Designing a nanobody against a winged helix-turn-helix protein

How does a binder grip a surface where oily and charged groups lie side by side? Our target, a winged helix-turn-helix domain-containing protein from Streptomyces, presents tryptophan, alanine and proline among arginines, glutamates and glutamines. Covering nonpolar groups is generally favorable, but taking water from polar ones is costly unless they get new partners.

The target sequence: MAETPQKAFRPQILVALYQLGGAASKQATIRRIAELYGAKLSEEDWRPCMTRPEPRWQNLVAWERNDLVRDGLLERGSPRDTWTLTEAGEAEARRT

The starting nanobody: EVQLVESGGGLVQAGGSLRLSCVASGIDLDDFLVAWYRQPPGNERDWVATIFGPHKVYADSVKGRFTVSRDNAKNTLYLQMNSLEPEDTATYYCWDDDYDIWGQGTLVTVSS

All structures and binding effects here come from computation, and none is an experimental measurement. Numbering is sequential along each chain, not by an antibody scheme. Substitutions are always in the binder, whose binding loops are CDR1, CDR2 and CDR3. Each mutant is built on and compared with the current lead, the best design so far.

Q: Binder V57, in CDR2, rests against target W46. What follows from V to F at position 57?

A: The mutant scores below the current lead and is dropped. The ring reaches target G38 and A39 as well as W46, but binder F52 loses target G38. The two rings may compete for space.

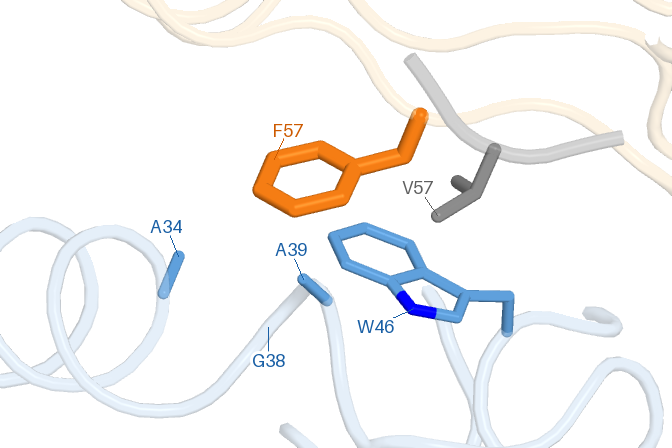
V to F at position 57, with the old side chain gray, the new one orange, and target A34, G38, A39 and W46 blue. Here and below, any dashes link polar atoms that lie close in one sampled model; only those that persist from model to model count as bonds in the text.

Q: Binder L33 and T50 also touch target W46. What about L to Y at position 33 with T to I at position 50?

A: The pair is predicted to weaken binding greatly, and no reliable pose emerges. Crowding near the tryptophan is plausible, though either substitution could be responsible.

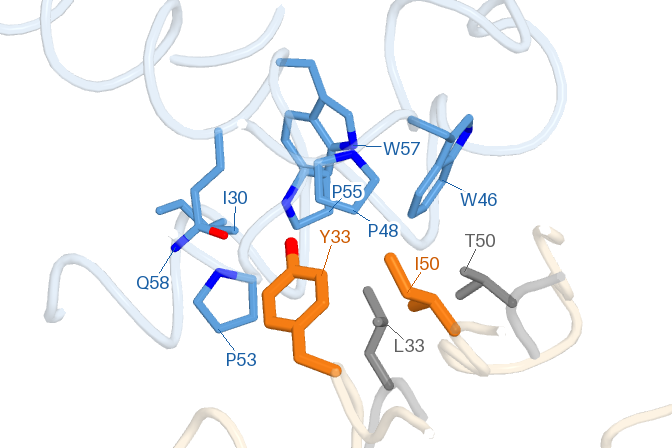
L to Y at 33 and T to I at 50, with target W46, P48 and P55.

Q: In CDR3, D98 hydrogen-bonds to target Q27 and forms a salt bridge with target R31, while D100 pairs with target R52. How do D to Y at position 98 and D to E at position 100 fare?

A: They score about level with the current lead, which stays. Y98 lies against target Q27, E100 has no lasting partner, and the pose shifts. New contacts elsewhere, including binder L33 with target P55, may offset the lost salt bridges.

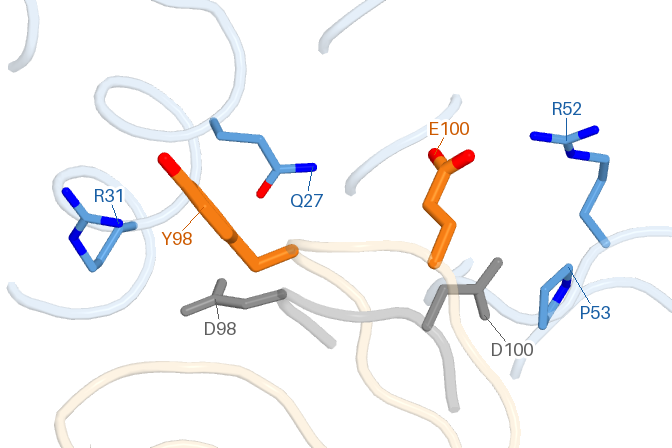
D to Y at 98 and D to E at 100, with target Q27, R31 and R52.

Q: With V57 on target W46 and D98 holding target Q27 and R31, what comes of V to G at position 57 plus D to E at position 98?

A: The predicted effect is strongly negative, with no dependable pose. Glycine has no side chain to cover the tryptophan, a likely cost, though the longer acid may contribute.

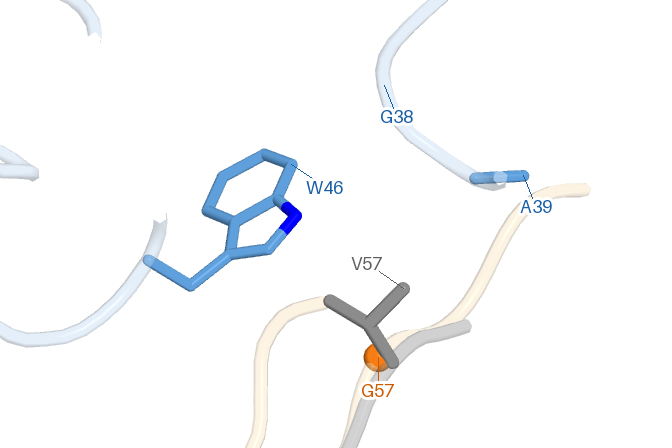
V to G at 57, with target G38, A39 and W46.

Q: Suppose V to G at position 57, beside target W46, comes instead with K to T at position 56, where lysine has no steady contact?

A: This too scores far below the current lead and cannot be placed reliably. The shared glycine is the natural suspect, although neither mutant isolates it.

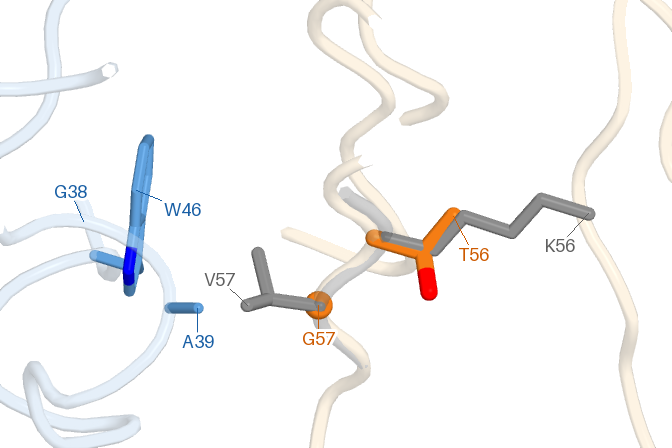
V to G at 57 and K to T at 56, with target G38, A39 and W46.

Q: Binder L33 touches target W46, F52 covers target A34, G38 and W46, and A59 grazes target E43. What of L to P at position 33, F to E at position 52 and A to N at position 59?

A: The trio is predicted to destabilize the complex severely, leaving no credible pose. A charge facing nonpolar surface could explain this, as could proline's constrained backbone.

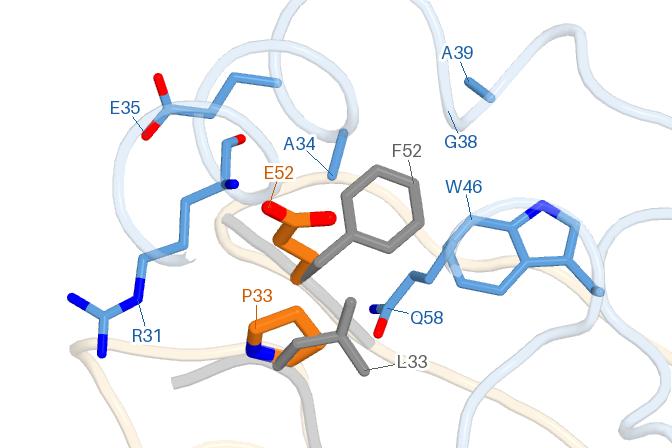
F to E at 52 and L to P at 33, with target A34, G38 and W46.

Q: Binder H55 leans on target A39, and K56 has no regular partner. What happens with H to F at position 55 and K to T at position 56?

A: This mutant is expected to be a stronger binder and becomes the current lead. F55 meets target A34, G38 and W46, while T56 stays free. The pose shifts: binder F32 reaches target Q27, L33 trades target W46 for P55, and binder D46 loses its salt bridge to target R47. A phenyl ring probably suits this nonpolar patch better than polar histidine, though the threonine may share the credit.

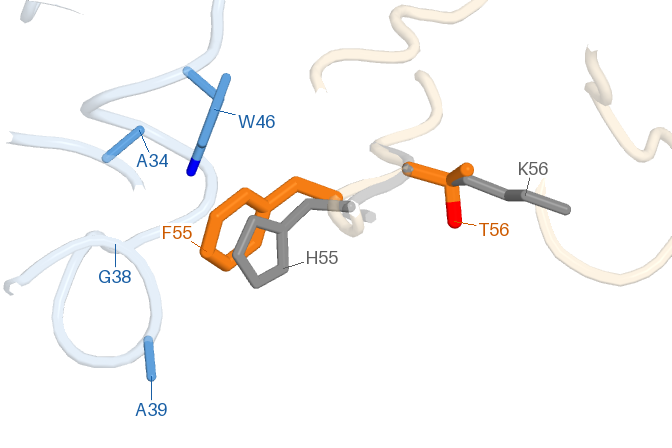
H to F at 55 and K to T at 56, with target A34, G38, A39 and W46.

Q: Binder F52 now touches target I30, R31, A34, W46 and W57, and D97 hydrogen-bonds to target Q58. What do F to L at position 52 and D to N at position 97 bring?

A: They are predicted to stabilize the complex, and both are carried forward. L52 keeps target A34 and W46, and N97 bonds to target Q27 as well as Q58. Leucine may fit more easily, and an amide can both donate and accept hydrogen bonds, which suits glutamine partners.

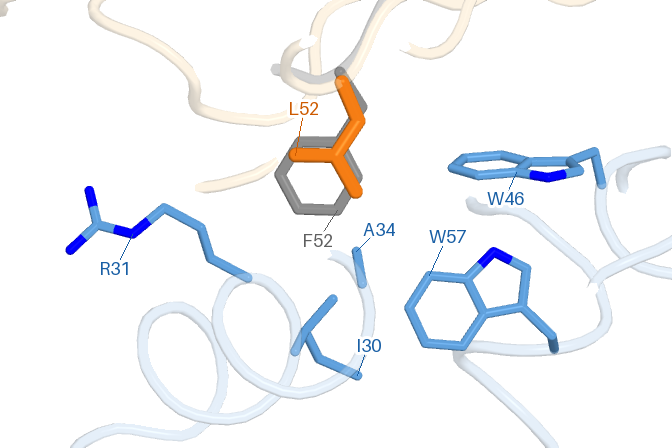
F to L at 52, with target I30, R31, A34, W46 and W57.

Q: G53, in CDR2, makes no steady contact. Does G to L at position 53 matter?

A: The predicted effect is neutral, so the current lead stands. The leucine finds no partner either. Binder D31 gains a backbone hydrogen bond to target R31 while N97 loses target Q27, and such changes may cancel.

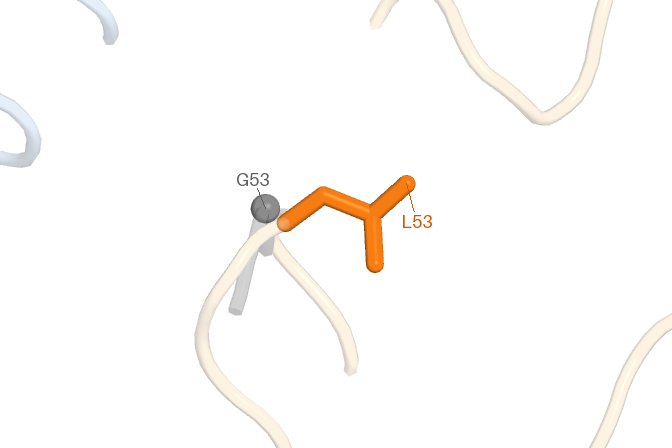
G to L at 53, with no target residue near enough to draw.

Q: Binder T50 and V57 touch target W46, and W95 lies on target P53 and E54. What about T to L at position 50, V to I at position 57 and W to N at position 95?

A: The mutant is expected to be a much weaker binder, with no trustworthy pose. Extra bulk beside target W46, loss of the broad ring against target P53, or both may be responsible.

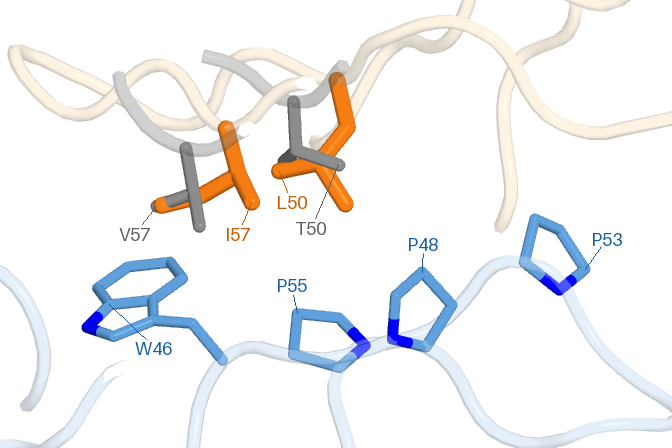
T to L at 50 and V to I at 57, with target W46, P48 and P53.

Q: Binder D31 skims target R31, L33 sits on target P55, and G53 is unengaged. How do D to T at position 31, L to T at position 33 and G to L at position 53 perform?

A: Together they are predicted to strengthen binding, and all join the current lead. T31 settles against target R31, and T33 keeps target P55 while adding a hydrogen bond to Q58. L53 still lacks a partner and is neutral alone, which points toward the threonines, each offering both a methyl and a hydroxyl to a mixed surface.

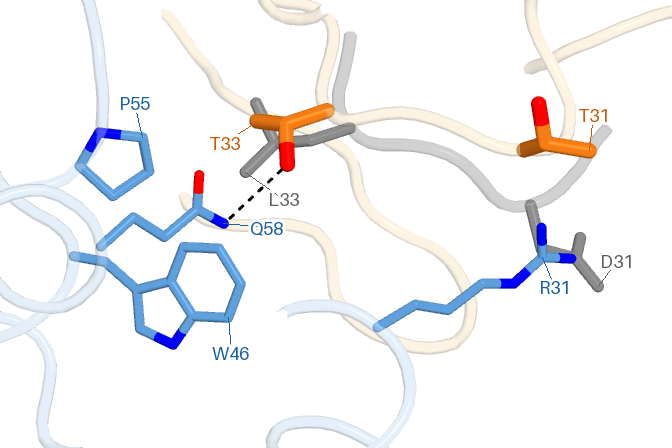
L to T at 33 and D to T at 31, with target R31, P55 and Q58.

Q: F32, in CDR1, rests on target Q27. What does F to H at position 32 do?

A: Predicted binding hardly changes, and phenylalanine stays. Histidine makes no lasting contact, suggesting that this packing contributes little.

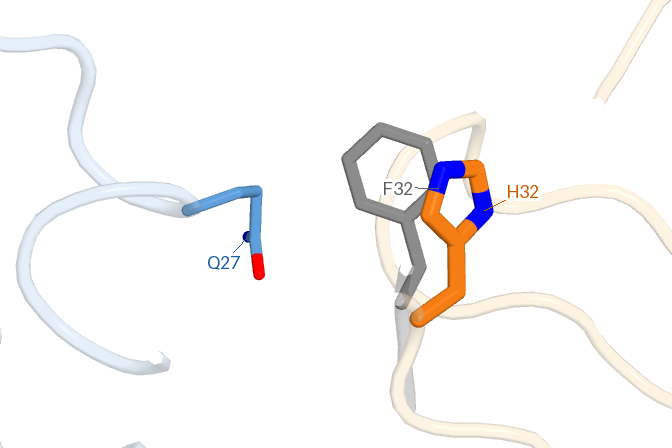
F to H at 32, with target Q27.

Q: Binder V57 touches target W46, W95 covers target P53 and E54, and D98 now lies against target Q27. What of V to M at position 57, W to Y at position 95 and D to M at position 98?

A: The mutant scores far below the current lead. In a shifted pose, M57 reaches target E43, W46 and R47, and M98 reaches target R31, A34 and W46. However, Y95 only brushes target P53, and T33 loses target P55 and Q58. The new contacts apparently cannot repay those losses.

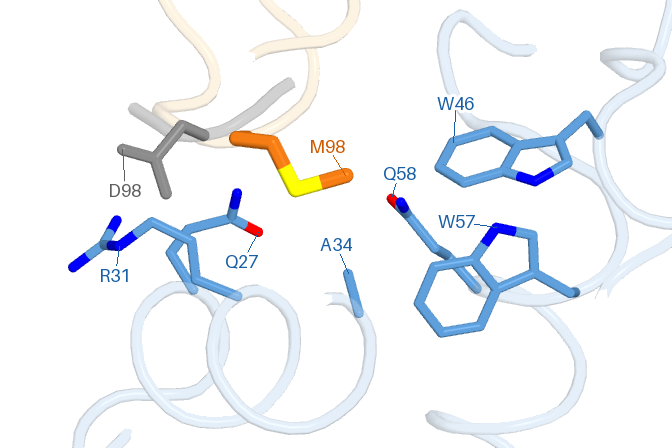
D to M at 98, with target Q27, R31, A34 and W46.

Q: Binder L52 contacts target W46, and N97 bonds to target Q58. What follows L to V at position 52 with N to P at position 97?

A: The predicted effect is sharply negative, and the pose is uncertain. Valine may fall short of the tryptophan, while proline removes the bonding amide and could distort CDR3.

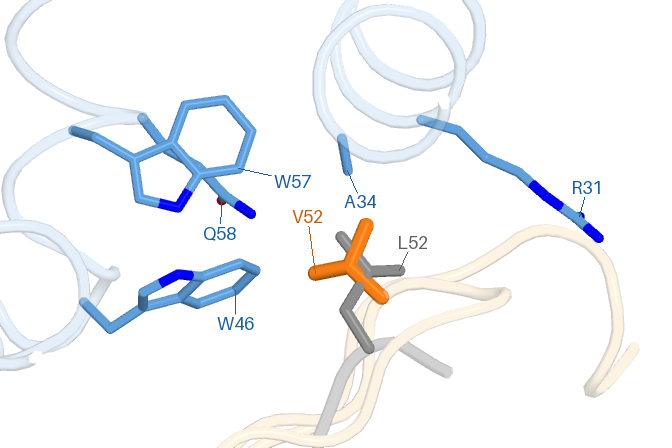
L to V at 52, with target A34, W46 and W57.

Q: In CDR1, D30 is free, T31 touches target R31, and F32 touches target Q27. What about D to S at position 30, T to D at position 31 and F to R at position 32?

A: The mutant roughly ties with the current lead and is not kept. D31 retains target R31 and adds a backbone hydrogen bond to it, while S30 and R32 have no steady partners. This stretch seems tolerant.

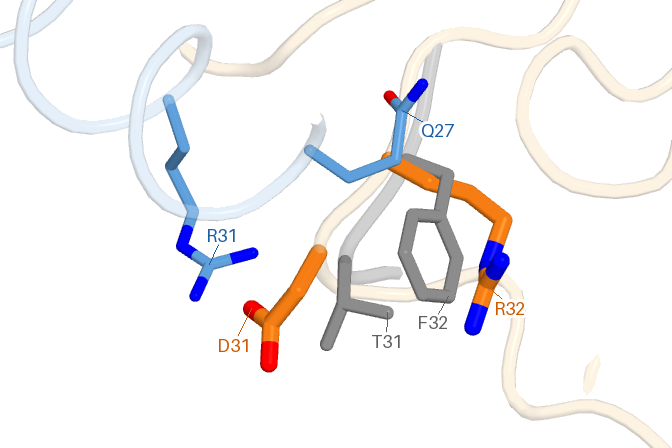
T to D at 31 and F to R at 32, with target Q27 and R31.

Q: With W95 on target P53 and E54, and D98 on target Q27, how do W to E at position 95 and D to P at position 98 fare?

A: They are predicted to destabilize the complex greatly, and no convincing pose appears. An acid replacing the ring near target E54 may be repelled, and proline may reshape the loop.

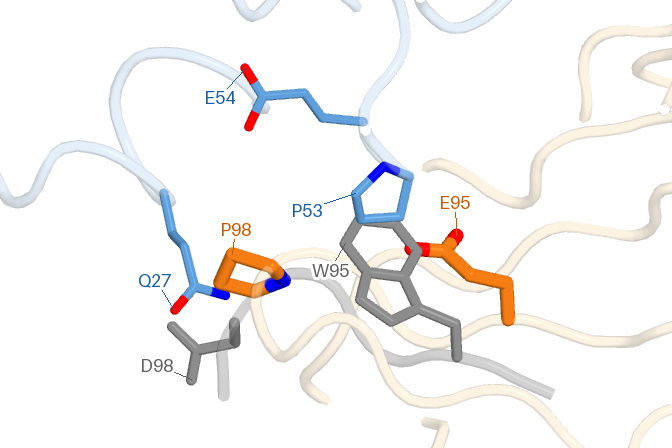
W to E at 95 and D to P at 98, with target Q27, P53 and E54.

Q: Binder F55 spans target A34, G38, A39 and W46, and V57 also meets W46. What results from F to L at position 55 and V to I at position 57?

A: The mutant is expected to be a far weaker binder. Both residues still touch target W46, but L55 misses target A34, and T33 loses target P55 and Q58. A regained salt bridge from binder D46 to target R47 seems insufficient compensation.

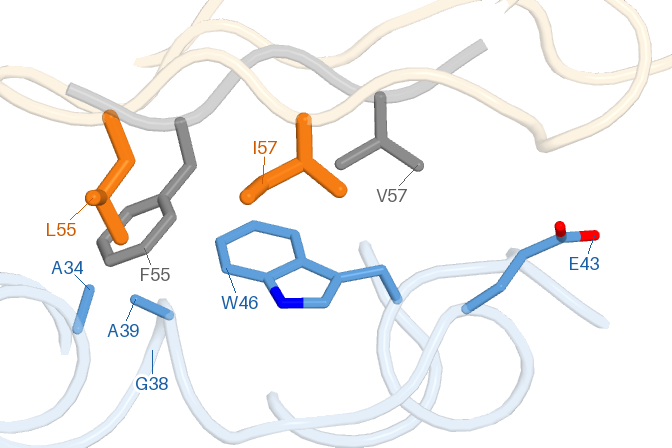
F to L at 55 and V to I at 57, with target A34, G38, A39 and W46.

Q: And if F to L at position 55, on that same patch, accompanies D to E at position 98, where aspartate touches target Q27?

A: This pair is also predicted to weaken binding greatly. L55 holds only target G38 and W46, E98 scarcely reaches target Q27, and binder D60 loses its salt bridge to target R47. Both leucine mutants lose contact between position 55 and target A34, suggesting that the ring's reach matters, though neither isolates it.

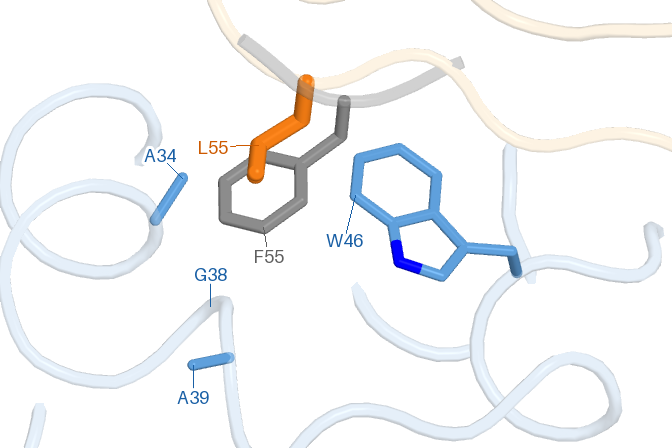
F to L at 55, with target A34, G38, A39 and W46.

Q: P54, in CDR2, has no steady target contact. What does P to K at position 54 change?

A: The predicted effect is positive, and the mutant becomes the current lead. K54 has no steady contact either, but L52 regains target A34 and L53 now meets target R31 and A34, while F55 gives up target A39. Removing proline may let the loop settle against the helix.

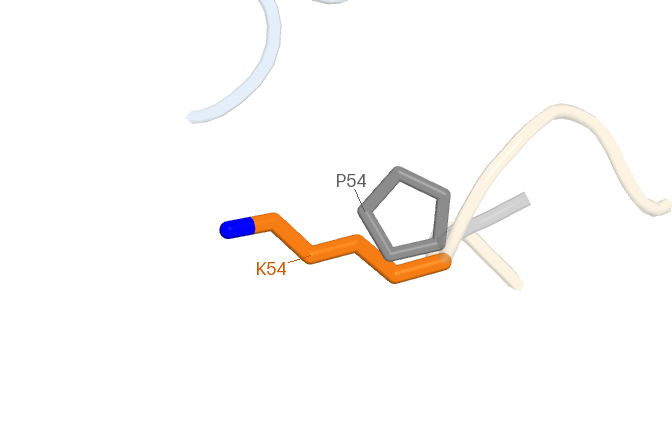
P to K at 54, with no target residue near enough to draw.

That mutant is the best design overall. It scores far above the start, and its interface is modelled with confidence.

Its sequence: EVQLVESGGGLVQAGGSLRLSCVASGIDLDTFTVAWYRQPPGNERDWVATILLKFTVYADSVKGRFTVSRDNAKNTLYLQMNSLEPEDTATYYCWDNDYDIWGQGTLVTVSS

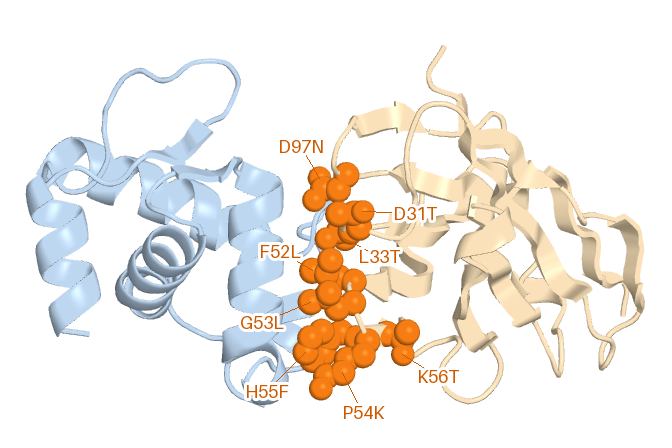
The final complex, with the target pale blue, the binder pale orange, and side chains that differ from the start as orange spheres.

What, then, does this target want? The predictions favor a closely fitted, largely nonpolar cover for target W46 and the helix around A34: binder T50, leucines at 52 and 53, phenylalanine at 55 and valine at 57, with lysine preferred to proline at 54. They favor keeping the binder's aromatic Y37, W95 and W102 against target P53, and offering small, neutral hydrogen-bonding side chains, T33 and N97, to the target's glutamines. Binder D60 and K63 add salt bridges to target R47 and E43, while binder positions 30 to 32 allow some freedom.

The predictions disfavor phenylalanine at binder position 57. On the less certain evidence of combined substitutions, they also argue against other replacements for that valine, more bulk at 33 and 50, glutamate or valine at 52, leucine at 55, loss of W95, and proline at 33, 97 or 98.